The target is a glutaredoxin domain-containing protein from unclassified Candidatus Aminicenantes.

Target sequence: MDYLLFAYPNCNKCETLKKRLAETETAYAEYNLTQTQGKAKIREFINVIKRDDKGAIILPTLVAHTQGIVRAVINSAEEFDGWSKSRG

Starting nanobody, numbered sequentially along the chain: QVQLQESGGGLVQAGGSLRLSCAVSGITVSENDMYWYRQAPGKQRELVAIIMPGDLIVYADSAKGRFTISRDNTKNTVYLQMDNLKPEDTAVYYCNADSGGTHYWGQGTQVTVSS

A model of the two together, with the target as the first chain:
């Protein structure tokens, strides 16, 4: 299971999720949406990313995948906990 | 030559609204990533919103639900509609474009929200 984290600087929810990932020793590649590489990367997942009722991307977004196949799209530390437990 | 020019700032009472404009030349707003940032005195510059090609939009938490980024491709202009303004929104607001990895900045427009 590989993880991609999409975030932006000074995002409190993003920092909360990063802290949880560190506490569980979960490796991830981080992509900053204020940078070209991060924006290009998130477009690879445009069809699975969750959006709010105004169409904006919900951040943070943690994509769990196996060899490019998306297994989960997670938007909070609480969602990560629930998903991790359900995997067993 | 890429140029960005912000306008629409000013003094407004709390609860009020302002619409900022960023007129762009030298690049096409529909094909590039466009940003609003703000910087209050004594604070670091912070993201407000991003609009990317295909109308892919990001809001910082401080803007969510109150601010709306948009663009008019025929005028090559990006907007920030700011509603329910709070004194904490007082800052210089900057437009920025990321074209090919190069960031271009406007000069900023002052927004002051009185209590």
């Amino acid at each position: 299971m590989d993880y991609l984290l999409f975030a932006y600087p000074n995002c409190n929810k993003c920092e909360t999720l990063k802290k949880r990932l560190a506490e569980t020793e979960t490796a991830y590649a981080e992509y900053n949406l204020t940078q070209t590489q991060g924006k290009a990367k998130i477009r690879e997942f445009i069809n699975v990313i969750k959006r709010d009722d105004k169409g904006a991307i919900i951040l943070p977004t943690l994509v769990a995948h196996t060899q490019g196949i998306v297994r989960a799209v997670i938007n909070s530390a609480e969602e990560f906990d629930g998903w991790s437990k359900s995997r067993g | 030559q890429v140029q960005l020019q912000e306008s629409g700032g000013g003094l407004v009472q709390a609860g009020g609204s302002l619409r900022l404009s960023c007129a762009v030349s030298g690049i096409t707003v529909s094909e590039n990533d466009m940003y609003w940032y703000r910087q209050a005195p004594g604070k670091q510059r912070e993201l407000v919103a991003i609009i990317m090609p295909g109308d892919l939009i990001v809001y910082a938490d401080s803007a969510k639900g109150r601010f709306t980024i948009s663009r008019d491709n025929t005028k090559n202009t990006v907007y920030l509609q700011m509603d329910n303004l709070k004194p904490e929104d007082t800052a210089v607001y900057y437009c920025n474009a990321d074209s090919g990895g190069t960031h271009y900045w406007g000069q900023g427009t002052q927004v002051t929200v009185s209590s």

All structures and binding effects here, however plausible, were computed rather than measured.

## Candidate 1: D98Y

The binder's D98, in CDR3, hydrogen-bonded to target T36 and formed a salt bridge with target K39. When D98Y was introduced, predicted binding declined. Tyrosine kept the hydrogen bond but lost the salt bridge, suggesting that the charge mattered. The starting design remained the baseline.

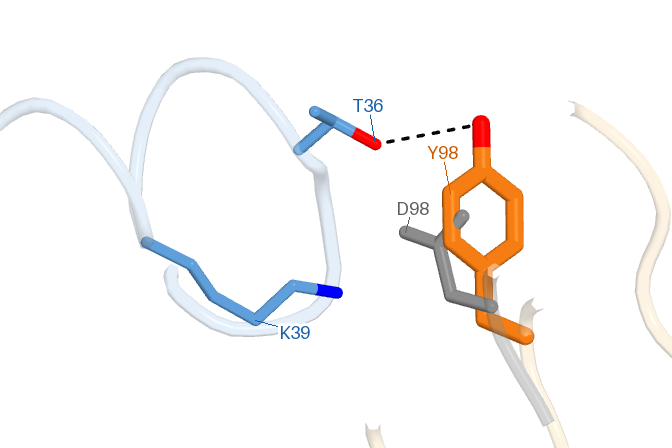
D98Y near target T36 and K39, with the old side chain gray, the new one orange and target residues blue. Each close-up shows one of several predicted models, with close polar atoms joined by dashes; the description keeps to bonds found in a majority of the models.

## Candidate 2: D55H

D55, in CDR2, only grazed target R51. The D55H change spared predicted affinity. Histidine made equally little contact, which probably explains the tolerance, and it was not adopted.

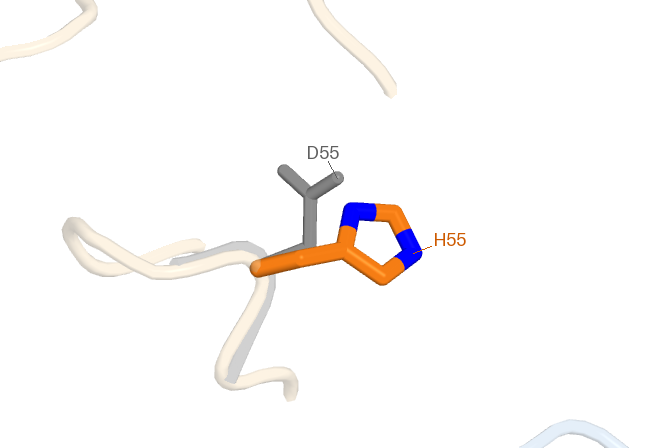
D55H, with no target residue close enough to draw.

## Candidate 3: P53E

The backbone of P53, in CDR2, hydrogen-bonded to target R43. The binder was modified through P53E, and its predicted affinity rose sharply, making this the new baseline. Glutamate made the same backbone bond, so the contacts did not explain the gain. A negative charge near R43, or relief from proline's rigidity, may have helped.

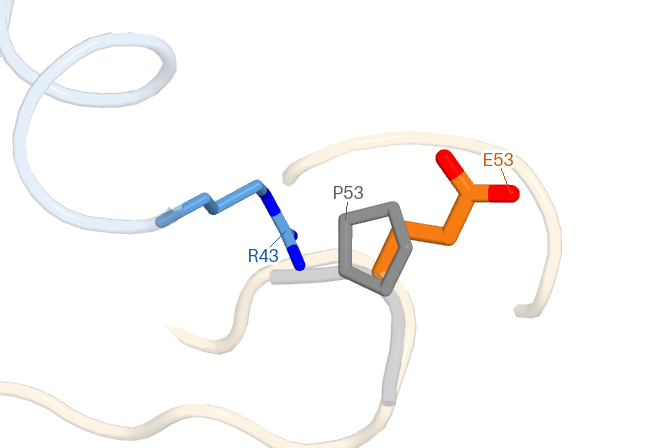
P53E beside target R43.

## Candidate 4: Y35W, M52F, G101S

Y35, in CDR1, lay against target T34 and hydrogen-bonded to its backbone and to target K39. M52, in CDR2, rested on K39, and G101, in CDR3, brushed target T36. Predicted affinity for the triple variant was much lower than the baseline's.

W35 and F52 still packed, but position 35 lost its hydrogen bonds and S101 made no lasting contact. The binder's L47 and I50 also left T34, and D98 lost its bond to T36. Extra bulk may have pried this region apart, though no single change could be blamed.

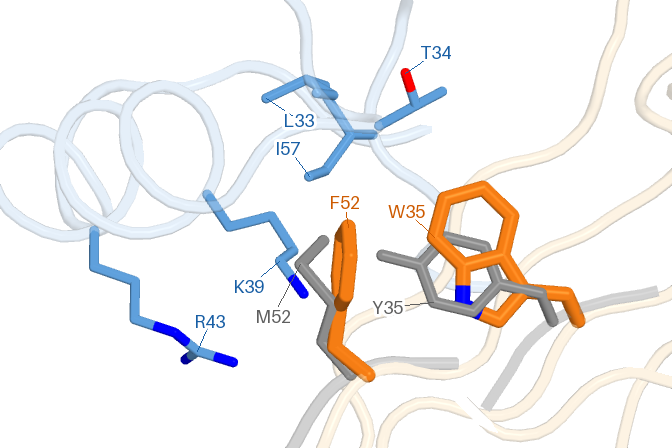
Y35W and M52F near target L33, T34 and K39.

## Candidate 5: Y35N, I50S, L56K

Y35 engaged target T34 and K39. In CDR2, I50 packed against target L33 and T34, and L56 against target I46 and I57. With all three changes introduced, predicted binding declined steeply. No reliable pose emerged, so there were no contacts to interpret. Replacing so much nonpolar surface with polar groups was a plausible cause.

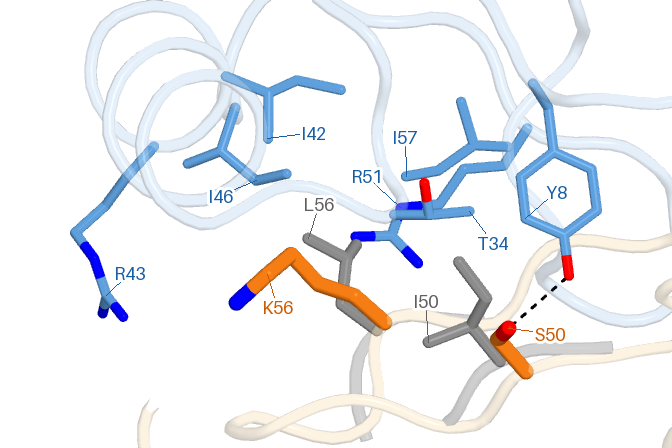
L56K and I50S, with target T34, I46, R51 and I57.

## Candidate 6: L56W, I57F, D98T

L56 rested on target I46 and I57. The binder's own I57 touched target A56 and paired backbone to backbone with target I57, while D98 held T36 and K39. Together, the changes compromised predicted affinity.

The aromatics reached further, W56 to target I49 and R51 and F57 to target G55, and the binder's D33 gained a salt bridge with target R43. However, T98 only skimmed T36, and E53 lost its bond to R43. Losing the charge at 98 may have outweighed the extra packing.

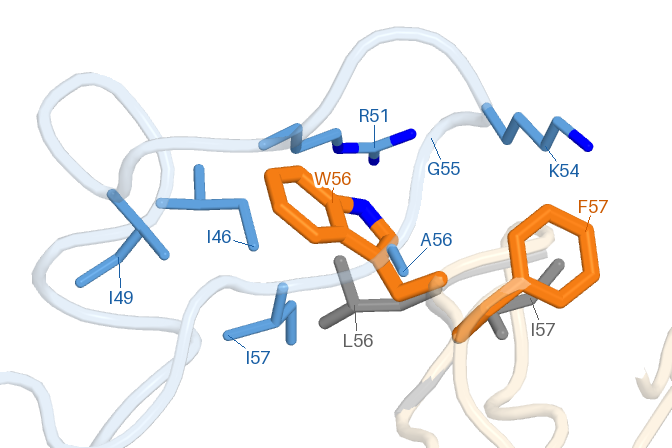
L56W and I57F among target I46, I49, R51, G55, A56 and I57.

## Candidate 7: D98N

D98, the partner of target T36 and K39, was changed to asparagine, and predicted affinity fell. N98 made only faint contact with either. Since asparagine is nearly aspartate's shape but neutral, this pointed to charge as the important property.

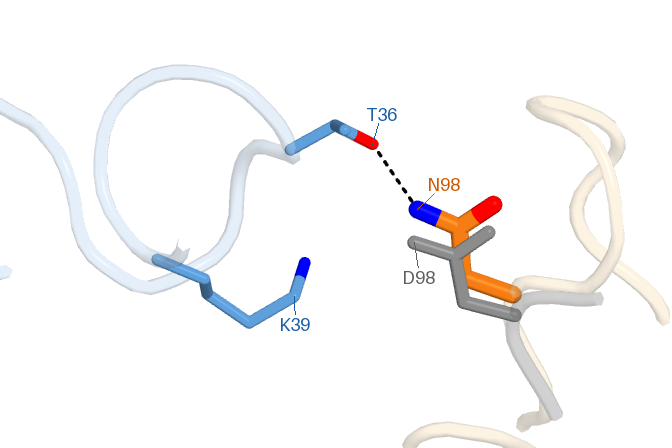
D98N near target T36 and K39.

## Candidate 8: E53F, D55Y, I57T

E53 bonded to target R43 through its backbone, D55 had no stable contact, and the binder's I57 touched target A56 and the backbone of target I57. This variant's predicted affinity was higher, and all three changes entered the baseline.

F53 lay against target K39 and R43, whose long carbon stems can suit an aromatic ring. Y55 grazed target I46 and R51, and the binder's L56 gained packing on R51. T57 lost the A56 contact but kept the backbone bond, while the binder's I50 and V58 left target T34 and L59, respectively. The new packing probably outweighed those losses.

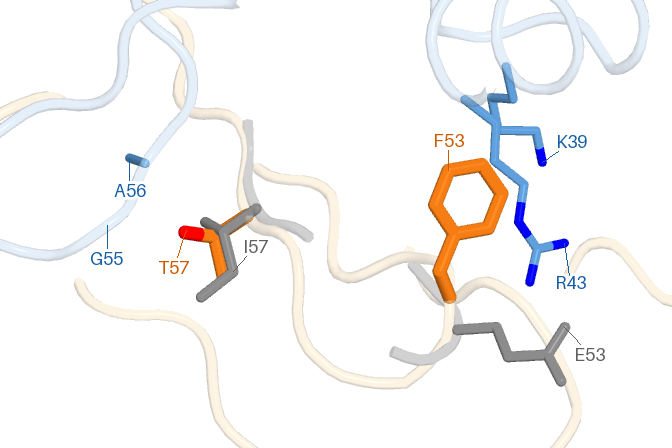
I57T and E53F, with target K39, R43, G55 and A56.

## Candidate 9: Y55D

Y55 lightly touched target I46 and R51. When Y55D restored the original aspartate, predicted binding declined. D55 found no steady partner, and the binder's F53 traded its K39 packing for a backbone bond to R43. Tyrosine therefore seemed to contribute, perhaps by positioning the loop, and it stayed.

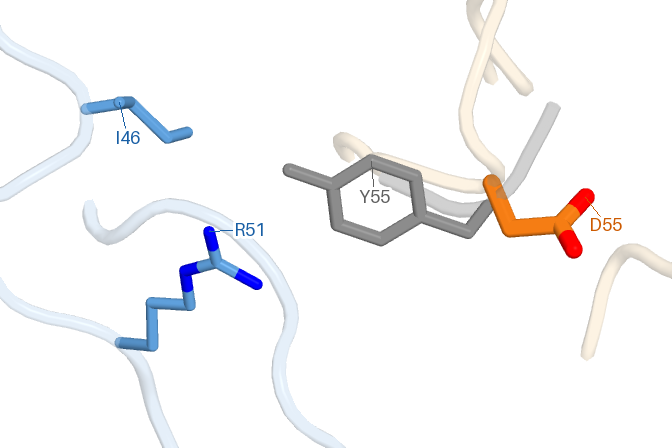
Y55D near target I46 and R51.

## Candidate 10: F53Q

F53 packed against target K39 and R43. The F53Q change compromised predicted affinity. Glutamine offered only a backbone bond to R43, and the binder's L56 slipped off target R51 and I57. The ring apparently supported its neighbors' packing as well as supplying its own.

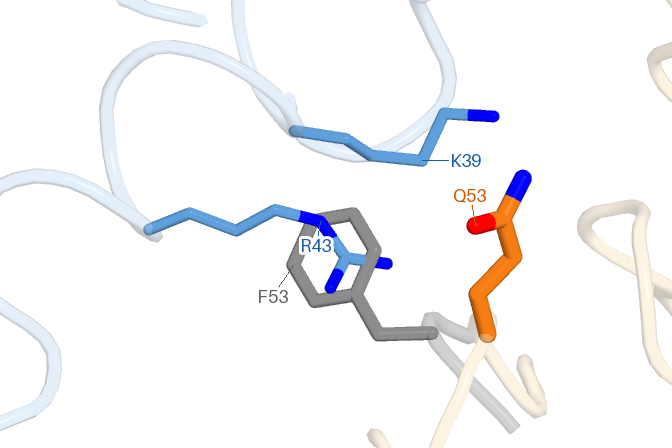
F53Q beside target K39 and R43.

## Candidate 11: D98E

D98 still bonded to target T36 and paired with K39. The binder was modified through D98E, and its predicted affinity held steady. Glutamate preserved both interactions, suggesting that charge mattered more than length. The baseline kept aspartate.

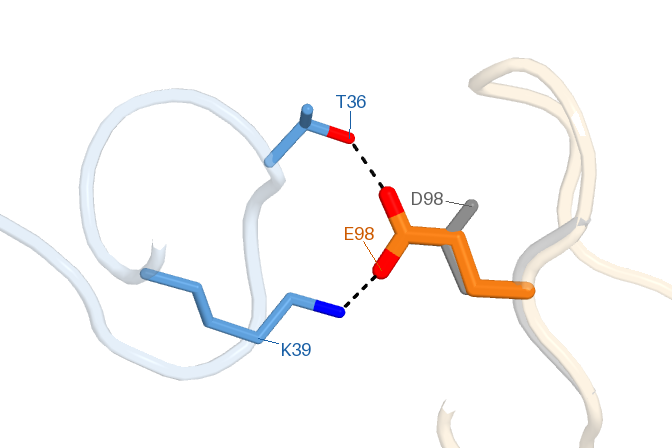
D98E with target T36 and K39.

## Candidate 12: I50F

I50 rested against target L33. Predicted affinity for the I50F variant was similar to the baseline's. Phenylalanine packed on the same leucine, so this spot seemed to accept a larger hydrophobic group without rewarding it. Isoleucine was retained.

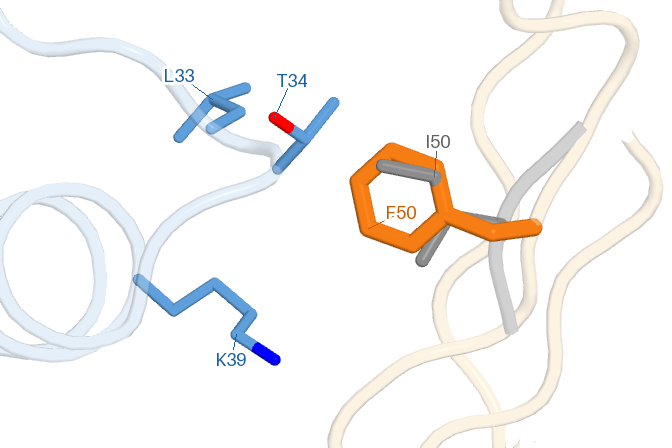
I50F near target L33, T34 and K39.

## Candidate 13: L56H

L56 sat against target I46, R51 and I57. When L56H was introduced, predicted binding dropped sharply. Histidine kept I46 and hydrogen-bonded to R51, but lost its packing on R51 and I57. A polar bond was apparently a poor substitute for covering this largely nonpolar patch.

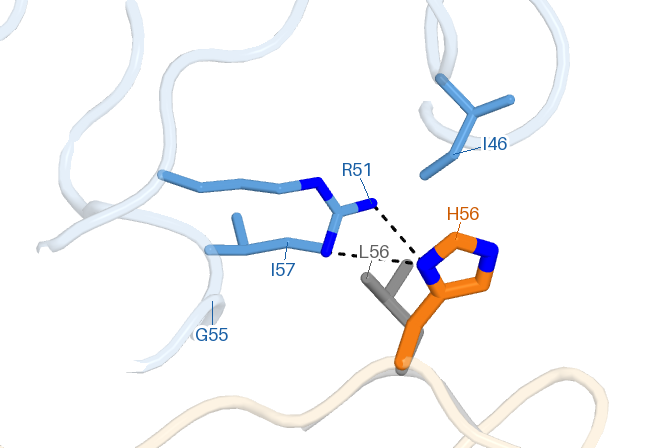
L56H among target I46, R51, G55 and I57.

## Candidate 14: D33S

D33, in CDR1, both packed against target K39 and formed a salt bridge with it. The D33S change reduced predicted affinity. Serine kept the packing but not the bridge, again suggesting that this lysine favored acidic neighbors.

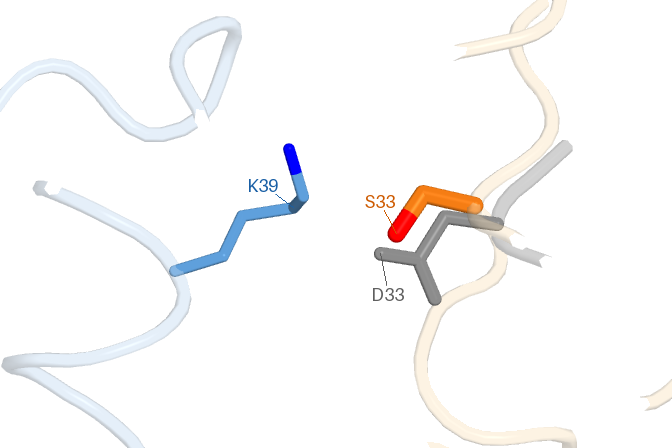
D33S beside target K39.

## Candidate 15: D98R

D98R reversed the charge of the residue that held target T36 and K39, and predicted affinity fell steeply. R98 made no stable target contact, and the binder's Y35 lost its bond to the backbone of target T34. Repulsion from K39 would explain why this cost more than the neutral single substitutions.

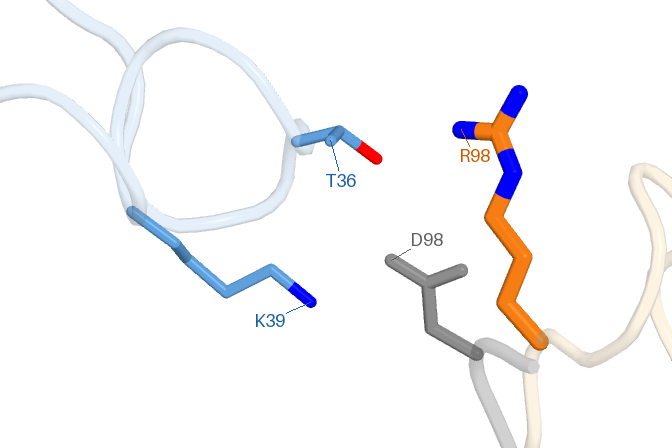
D98R near target T36 and K39.

## Candidate 16: I50V, F53Y, L56A

I50 packed on target L33, F53 on target K39 and R43, and L56 on target I46, R51 and I57. This variant's predicted affinity was far below the baseline's, and it gave no trustworthy pose. Given the L56H result, shrinking L56 was a reasonable suspect, but the changes were not tested separately.

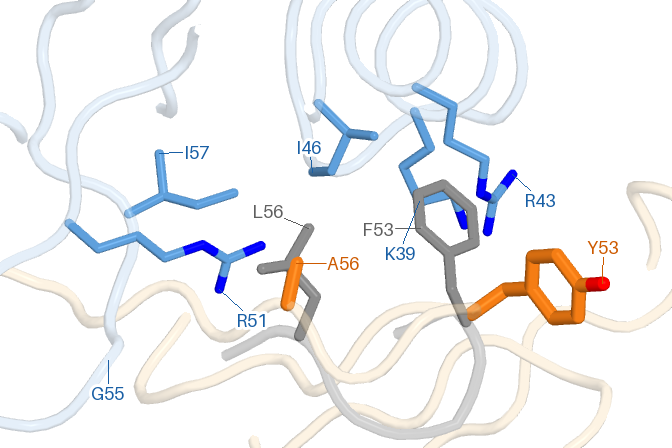
L56A and F53Y, with target K39, R43, I46, R51 and I57.

## Candidate 17: D98S, G101P, H103F

In CDR3, D98 engaged target T36 and K39, while G101 and H103 brushed target T36 and T34, respectively. With the three changes introduced, predicted binding declined sharply.

S98 managed only a hydrogen bond to K39, P101 had no lasting contact, and F103 skimmed T34 and T36. The binder's Y35 again lost its bond to the T34 backbone. The missing charge probably contributed, and proline may also have distorted the loop.

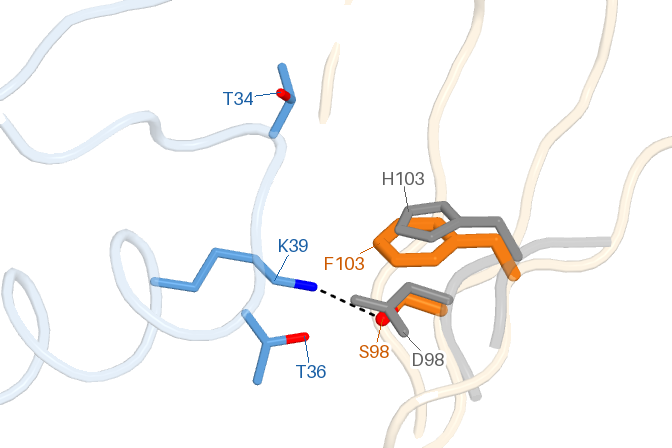
D98S and H103F near target T34, T36 and K39.

## Candidate 18: Y35H

Y35 packed against target T34 and hydrogen-bonded to its backbone and to K39. The Y35H change boosted predicted affinity and was kept.

H35 retained only the K39 bond, and the binder's D33 lost its salt bridge. In exchange, the binder's I50 and V58 regained target T34 and L59, and D98 added a bond to the backbone of target T36. The smaller ring may have let the surrounding residues settle closer.

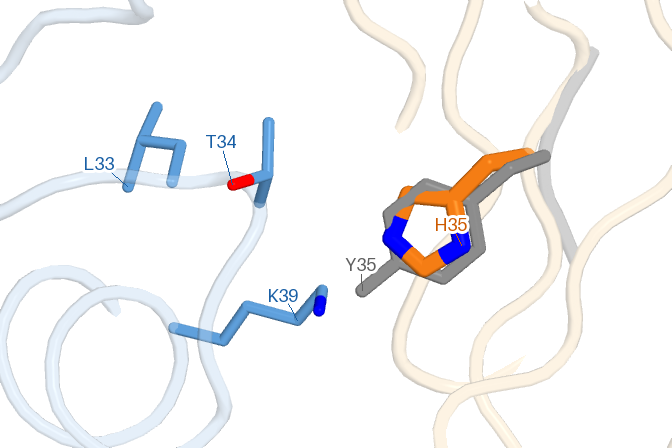
Y35H near target L33, T34 and K39.

## The resulting design

The best design overall carried Y35H, P53F, D55Y and I57T. Its modelled interface was confident, and it was predicted to bind far better than the starting nanobody.

Final sequence: QVQLQESGGGLVQAGGSLRLSCAVSGITVSENDMHWYRQAPGKQRELVAIIMFGYLTVYADSAKGRFTISRDNTKNTVYLQMDNLKPEDTAVYYCNADSGGTHYWGQGTQVTVSS

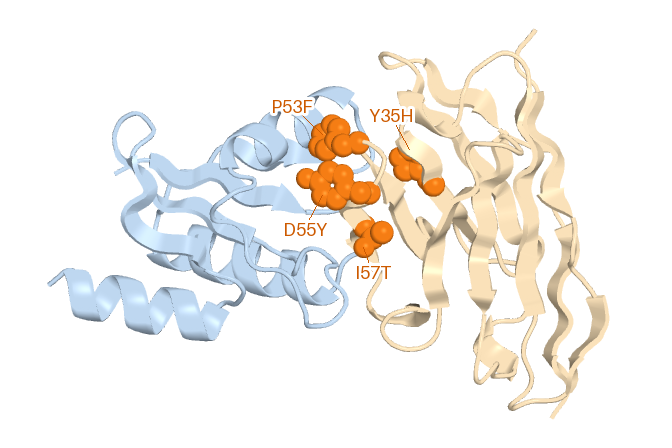
The final complex, with the target pale blue, the binder pale orange and the changed side chains as orange spheres.

## What this target wants

The predictions favored acidic and hydrogen-bonding partners around target K39. That meant aspartate or glutamate at binder position 98, which also held target T36, and histidine at 35. Aspartate beat serine at 33, although that comparison preceded Y35H and the loss of its salt bridge.

In CDR2, they favored nonpolar packing: phenylalanine at 53 against target K39 and R43, leucine at 56 on target I46, R51 and I57, and isoleucine or phenylalanine at 50 against target L33. Tyrosine helped at 55 despite its light contact. Position 57 supplied a backbone bond that survived every side chain tried there. Framework residues L47, A60 and D61 also met target Y8, with D61 pairing with target K13, but their preferences went untested.

The predictions argued against a neutral or, especially, positive residue at 98, a polar replacement for L56, and glutamine in place of F53. Adding bulk at 35 and 52 or shrinking 50 and 56 also looked risky, though those changes were only tried in combination.